Fitting a nanobody to a strand-rich face of ribosomal protein uL24

The chemical problem at this site on bacterial large ribosomal subunit protein uL24 was its mixed surface. Lysines and arginines lay among acidic residues, small hydrophobic patches and exposed backbone, mostly on strands. A binder had to cover the greasy parts while giving partners to the charged and polar groups it buried beside them. Every structure here was computed, and every verdict on binding is a prediction, with nothing measured.

Target sequence: MKKIKIKKDDQVLVIAGKDKGKKGNVIRVITSKNQAVVEGVNISTRHIKARPGVSQTGIVKGESPIHISNLLLVDPETGKSGRAYKKKLEDGSKVRMVKSGRR

Starting nanobody: QVQLVESGGGLVQAGGSLRLSCAASGFTVELYNMYWYRQAPGKEREWVAAILVHFGDTEYADSVKGRFTISRDNAKNTVYLQMNSLKPEDTAVYYCYVYDGGKYWGQGTQVTVSA

Backbone model:
């Protein structure tokens, strides 16, 4: 069974929740939790505790991970969002495409 | 009012290095994710590097990982991009970026890498 995953560098659209309608680049994917960090999305305040090896402490505001079910891939060529699929080229390589929401 | 001013761009030969600076005002860089983007002529603006405050670390686009380093000096409220092993494809206007209730961009600084 194949899964089409959101990847680092993708542009995505938020489809649910407080950030619905926002677009941003995927900065990090957290595969174990099916989450992603998206620029400008899910901003929250967090207290970073002091510990050995950590240079950042105190109260910060940054992008918290968001579950990938809240995201759609945005096609960089058209700017339209939709479900991703893989297309196999004649040389055996695969490219990731975005299926238009027109259907 | 949030302002970002990039500097440090210039002309450099391939294989060379540059350090870009982004002086920020109107907010504290220590508290926010800070980003570098770039835009080559005729291309869309693309993400380059980020400081991720919730994780205490950094992340890079695959095209620059291992060559570029994002950092900050909290006392100067300034973000840096150290660019090593430069290639002609790194030629672009480089922008500092922060999201703080809205999208804030600097004016950009030109980097040109000659063969």
């Amino acid at each position: 069974m194949k899964k089409i995953k959101i990847k680092k560098d993708d542009q995505v659209l938020v489809i649910a929740g407080k950030d619905k309608g926002k677009k941003g680049n995927v900065i990090r994917v957290i595969t174990s939790k099916n989450q992603a960090v998206v620029e400008g999305v899910n901003i929250s305040t967090r207290h970073i505790k002091a510990r050995p090896g950590v240079s950042q402490t105190g109260i910060v505001k940054g992008e918290s991970p968001i579950h990938i079910s809240n995201l759609l891939l945005v096609d960089p060529e058209t700017g339209k969002s939709g479900r991703a699929y893989k297309k196999k080229l004649e040389d055996g390589s695969k490219v990731r495409m975005v299926k238009s929401g027109r259907r | 009012q949030v302002q970002l001013v990039e500097s440090g761009g210039g002309l450099v030969q391939a294989g060379g290095s540059l350090r870009l600076s982004c002086a920020a005002s109107g907010f504290t860089v220590e508290l926010y994710n800070m980003y570098w983007y770039r835009q080559a002529p005729g291309k869309e603006r693309e993400w380059v590097a980020a400081i991720l405050v919730h994780f205490g670390d950094t992340e890079y686009a695959d095209s620059v990982k291992g060559r570029f380093t994002i950092s900050r000096d909290n006392a100067k409220n300034t973000v840096y991009l150290q660019m090593n092993s430069l290639k002609p494809e790194d030629t672009a206007v480089y922008y500092c970026y922060v999201y703080d209730g809205g999208k804030y961009w600097g004016q950009g600084t030109q980097v040109t890498v000659s063969a």

Numbering runs sequentially along each chain, without an antibody scheme. Each round changed the baseline, meaning the best binder up to that point, and was compared with it.

Round 1 combined E30V in CDR1 with L52M in CDR2 and was predicted to be very harmful. E30 had made a backbone hydrogen bond to target Q56, while L52 had rested against target I27 and R28. The variant had no reliable modelled placement, and the blame could not be divided between the changes.

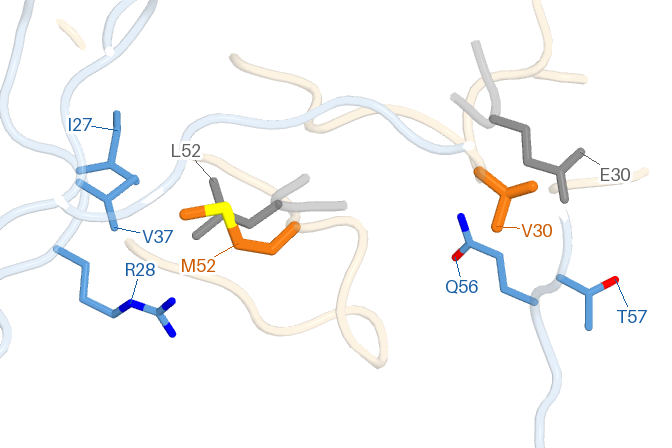
E30V and L52M near target I27, R28, V37 and Q56, with old side chains gray, new ones orange and target residues blue, as in all the close-ups. Only one of the repeated predictions is pictured each time, with dashes for its possible hydrogen bonds; the text goes by what most predictions agree on, which may be fewer bonds.

Round 2 tried D57V in CDR2, which was predicted to be harmful. The aspartate had formed a salt bridge with target R28, which valine only grazed. Binder T58 also lost its backbone hydrogen bond to that arginine. A new salt bridge from binder D100 to target K61 apparently did not make up for these losses.

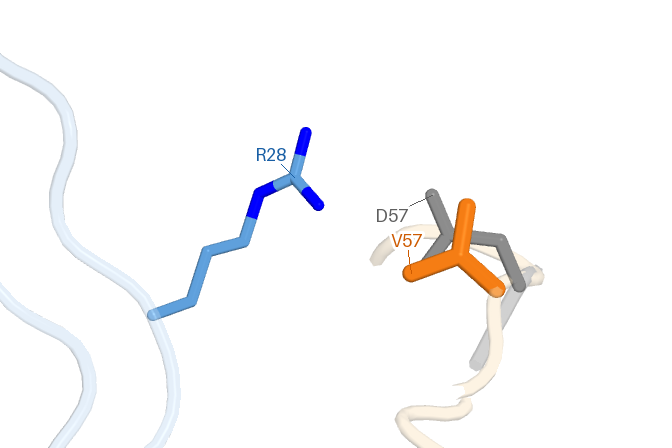
D57V beside target R28.

In round 3, L52F and D57M together were predicted to be severely harmful. The pair put a bulky ring where leucine had met target I27 and R28, and removed an acidic partner of R28. Either could have mattered, but no dependable complex emerged to inspect.

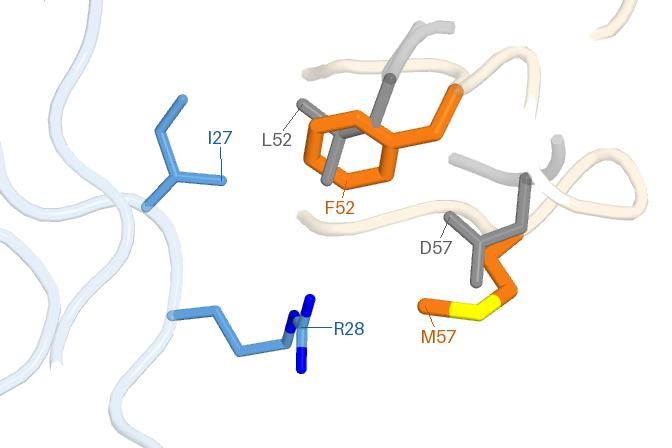
L52F and D57M with target I27 and R28.

Round 4 made E30D and Y32N in CDR1. The prediction was harmless, with no real gain. D30 kept the backbone hydrogen bond to target Q56 and lay against that residue, whereas N32 retained little of the tyrosine's contact with target K61. That ring seemed dispensable, at least in this pairing. The starting design remained the baseline.

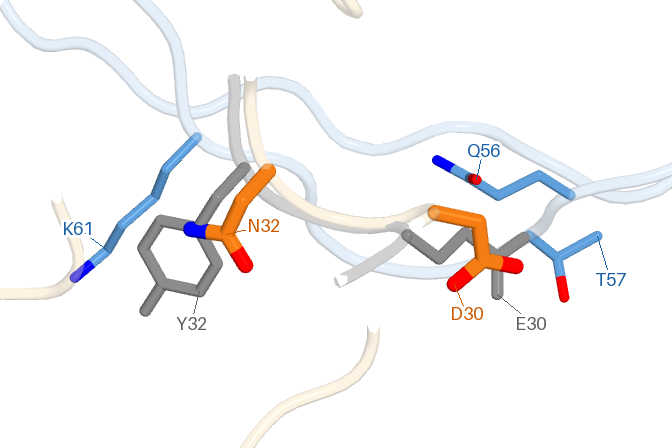
E30D and Y32N near target Q56, T57 and K61.

Y35N, at the end of CDR1, was predicted in round 5 to be strongly harmful. The tyrosine had lain against target I27 and E39 while hydrogen bonding to target E63. Asparagine is polar but probably too short to do both jobs, and the variant found no convincing position on the target.

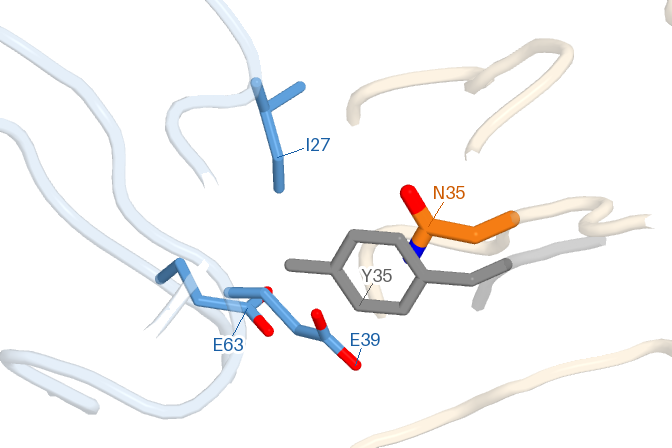
Y35N among target I27, E39 and E63.

Round 6 tested Y35D, also predicted to be very harmful, and again the placement was uncertain. Besides removing the ring, it put a negative charge near target E39 and E63. Repulsion may have contributed, although neutral asparagine had fared badly without it.

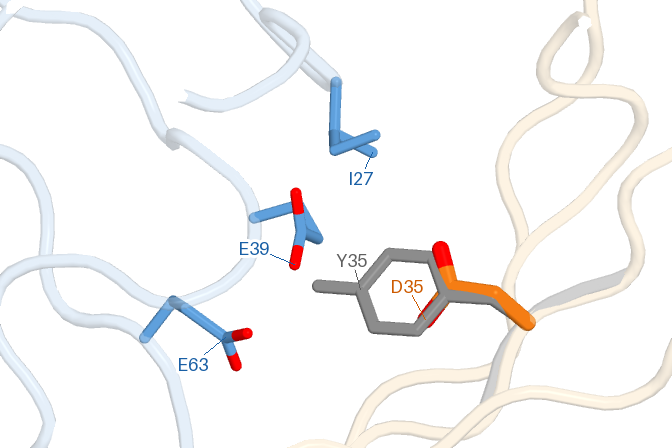
Y35D laid onto the earlier design's pose, with target I27, E39 and E63.

Round 7 paired Y97W with Y99V in CDR3 and was predicted to be helpful. W97 stayed against target E39 but gave up the tyrosine's hydrogen bond to it. V99 kept the contact with target I43 while losing those with K22 and G40. Elsewhere, binder N33 gained a backbone hydrogen bond with target K61 and touched G62, and binder Y35 settled against target E63. A closer fit along that strand may have outweighed the losses, though this round could not credit either change alone. Both entered the baseline.

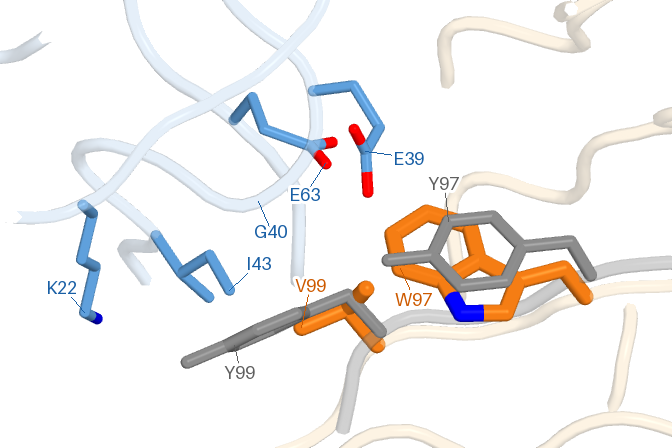
Y97W and Y99V with target K22, E39, G40, I43 and E63.

Round 8 introduced L31Y in CDR1, and the predicted effect was helpful. Leucine had contributed a backbone hydrogen bond with target K61. Tyrosine preserved it and added side-chain contact with target V60, so the gain plausibly came from covering a hydrophobic residue beside an existing anchor. Y31 was carried forward.

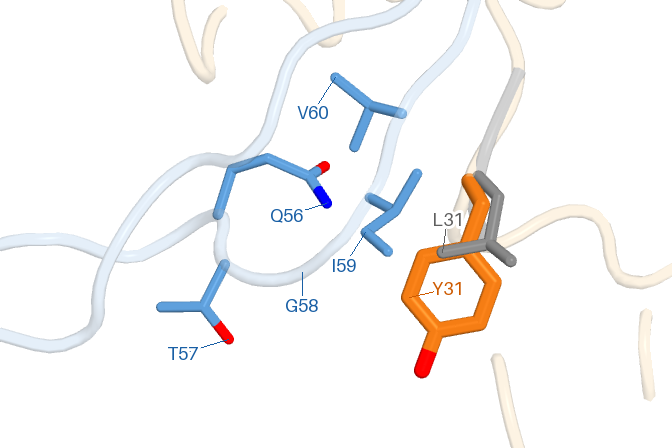
L31Y beside the target stretch from Q56 to V60.

H54F in CDR2, the change in round 9, was predicted to be harmless. Histidine had hydrogen bonded to target S44, R46, G62 and S64. Phenylalanine made none of those bonds but occupied the same niche, touching target R46 and the run from V60 to S64. A ring filling this space therefore seemed to count for more than its polar atoms. With nothing gained, H54 stayed.

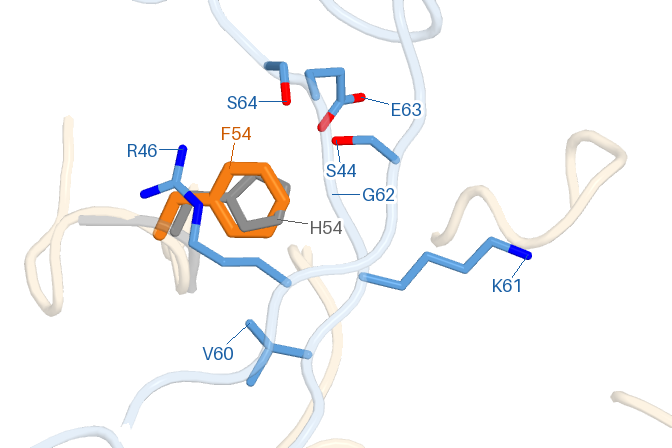
H54F among target S44, R46 and V60 through S64.

Round 10 made V53I in CDR2, predicted to be highly harmful. Valine had touched target Q56 and V60, whereas isoleucine touched only V60. Hydrogen bonds from binder E30 to target Q56 and from binder H54 to target S64 also disappeared. One extra carbon may have been enough to displace the neighbors in a tight spot.

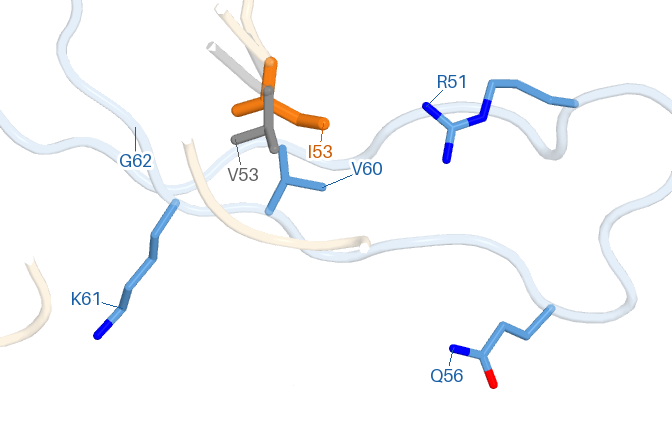
V53I with target R51, Q56, V60, K61 and G62.

For round 11, Y35S came with G56S in CDR2, and the pair was predicted to be very harmful. Serine could not span target I27, E39 and E63 as Y35 had, and binder G56 had made a backbone hydrogen bond to target S55. No trustworthy complex resulted. Losing Y35 had been enough for that before, so little could be learned about the glycine.

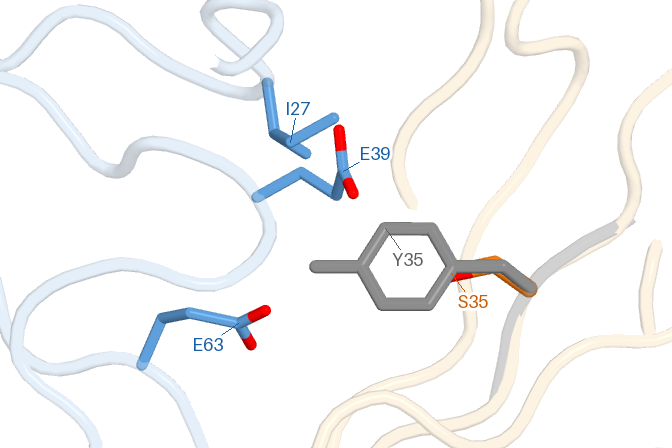
Y35S laid onto the earlier design's pose, with target I27, E39 and E63.

Round 12 restored a CDR3 tyrosine with V99Y, which was predicted to be harmful. Both side chains touched target I43, but with tyrosine, binder N33 lost target G62, binder Y37 lost its close fit against target E39, and binder D62 lost a backbone hydrogen bond to target D9. This isolated a benefit of valine, perhaps because its smaller size let the rest of the binder sit closer.

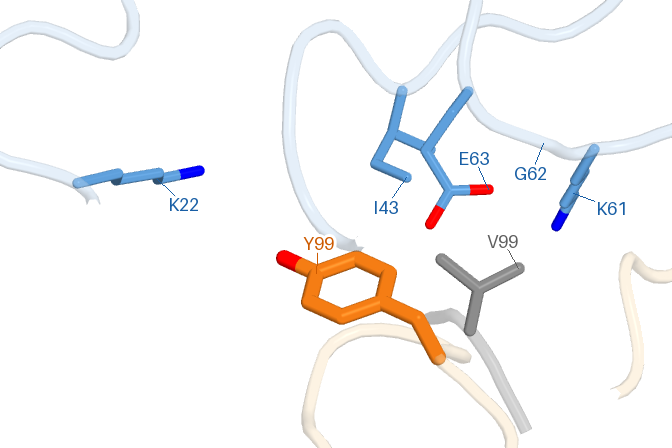
V99Y near target K22, I43, K61, G62 and E63.

In round 13, E59V in CDR2 was predicted to be severely harmful. The glutamate had formed salt bridges with target K8 and R28 while lying against I27. Valine offered neither the charge nor the reach, a likely reason why the binder could no longer be placed with any certainty.

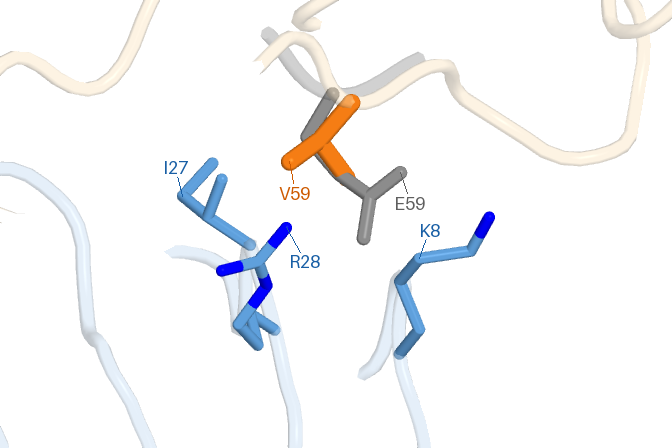
E59V with target K8, I27 and R28.

Round 14 removed a CDR1 hydroxyl through Y31F, a change predicted to be harmless. Phenylalanine kept both the contact with target V60 and the backbone hydrogen bond with K61, pointing to the ring as the useful part. The baseline kept Y31.

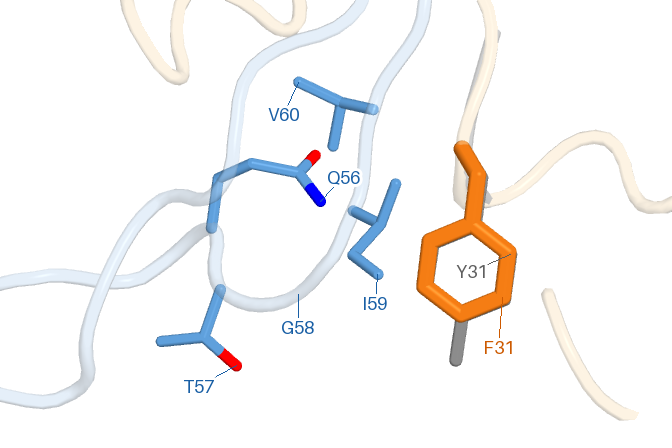
Y31F beside target Q56 through V60.

Round 15 combined Y35N with V99L and was predicted to be strongly harmful. It removed the tyrosine spanning target I27, E39 and E63 and enlarged the side chain facing target I43. The binding position was again unresolved. Since Y35N alone had done the same, leucine at 99 could not be judged.

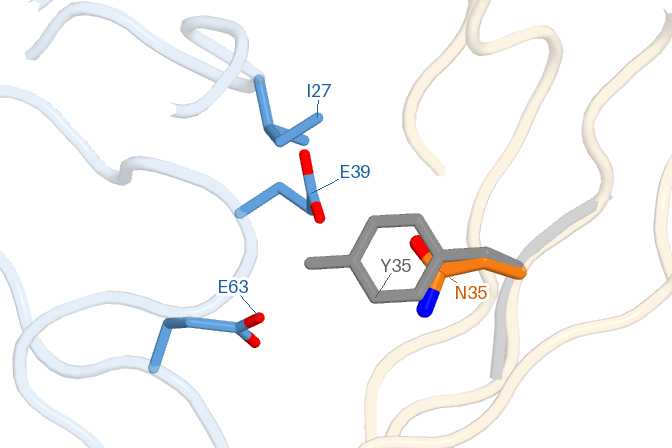
Y35N laid onto the earlier design's pose, with target I27, E39 and E63.

Y35W followed in round 16, with a very harmful predicted effect and no credible placement. Tryptophan is aromatic, but it is wider than tyrosine and lacks the hydroxyl suited to target E63. With smaller and larger replacements both faring badly, the position appeared to need tyrosine's particular shape and polar tip.

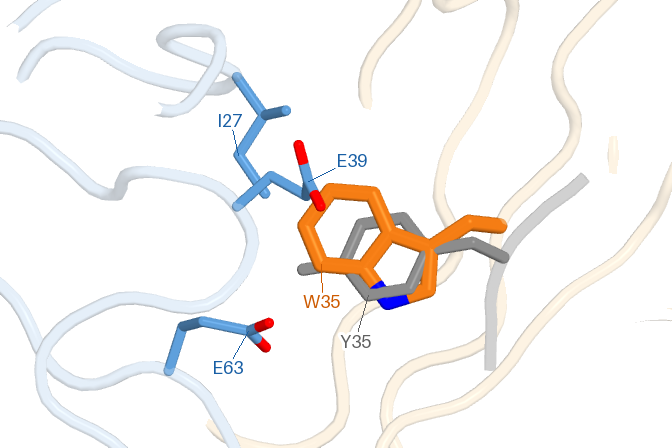
Y35W among target I27, E39 and E63.

Round 17 lengthened a CDR2 acid with D57E, and this was predicted to be harmful. The salt bridge to target R28 survived, and contact with that arginine actually grew. However, binder H54 lost its contacts with target V60 and K61 and its hydrogen bond to the G62 backbone. The longer side chain may have kept its partner at the cost of shifting the loop.

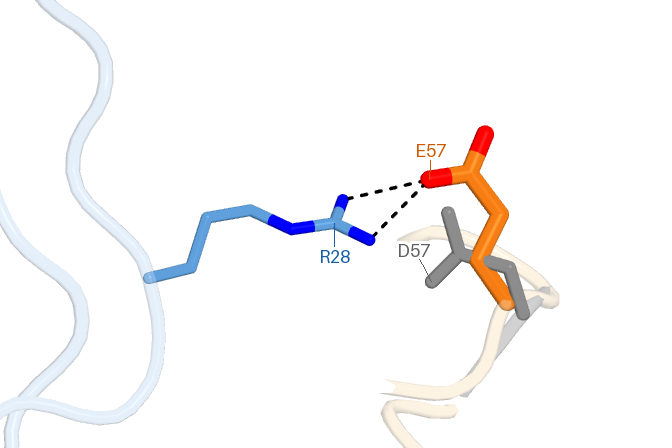
D57E beside target R28.

Round 18 put Y31L together with D57E and was predicted to be very harmful. E57 again paired with target R28, while L31 kept the backbone bond to target K61 but no longer covered V60. Backbone hydrogen bonds from binder N33 to target K61 and from binder T58 to target R28 were lost too. The drop was larger than for D57E alone, consistent with the value of a ring at 31.

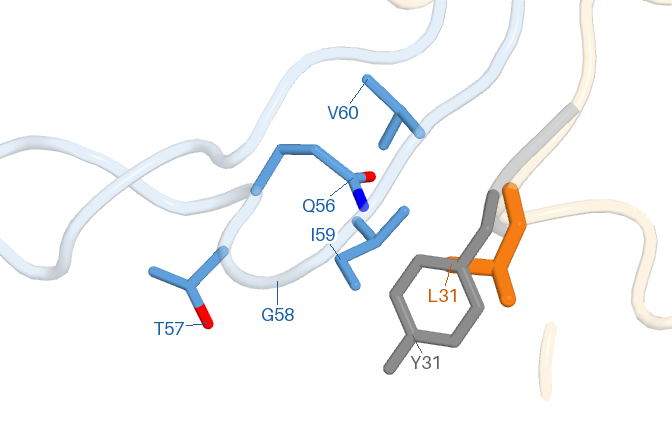
Y31L beside target Q56 through V60.

Round 19 made W97H in CDR3, which was predicted to be helpful. Histidine kept the contact with target E39 and added a hydrogen bond that tryptophan had not made. Binder Y37 regained its hydrogen bond to target N25, although binder N33 lost its contacts with target K61 and G62. A compact polar ring seemed to suit this acidic spot better than a bulky one, and H97 was kept.

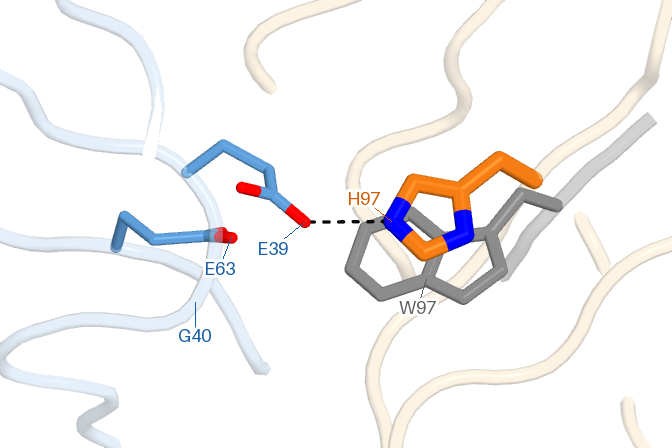
W97H with target E39, G40 and E63.

That design was the best overall. It differed from the start by L31Y, Y97H and Y99V, was predicted to bind far better, and had a confidently modelled interface.

Final nanobody: QVQLVESGGGLVQAGGSLRLSCAASGFTVEYYNMYWYRQAPGKEREWVAAILVHFGDTEYADSVKGRFTISRDNAKNTVYLQMNSLKPEDTAVYYCHVVDGGKYWGQGTQVTVSA

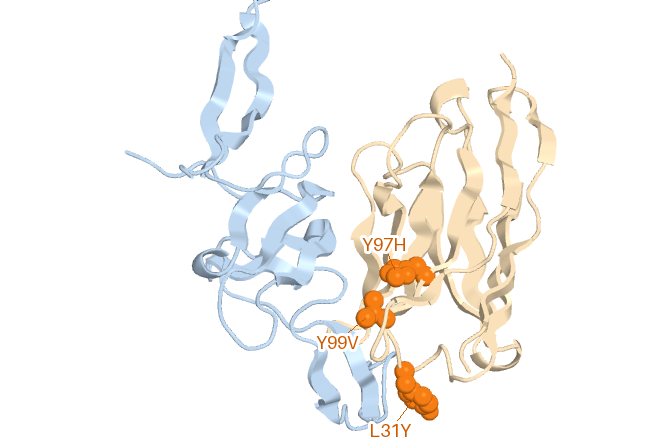
The whole final complex, with the target pale blue, the binder pale orange and side chains differing from the start shown as orange spheres.

For this target, the predictions favored a binder with tyrosine at 35, spanning target I27, E39 and E63, and with acids facing the basic patch: a short aspartate at 57 for target R28 and glutamate at 59 for target K8 and the surface beside it. They favored tyrosine or phenylalanine at 31 over target V60, and histidine or phenylalanine at 54 in the niche by target R46. Compact side chains did best elsewhere, with valine at 53 by target Q56 and V60, valine at 99 against target I43, and histidine at 97 bonding to target E39. The changes to avoid were replacing Y35, removing either acid, lengthening D57, and adding bulk at 53 or a tyrosine at 99. Binder L52 was only ever changed alongside another residue, so keeping it was a precaution rather than a demonstrated need.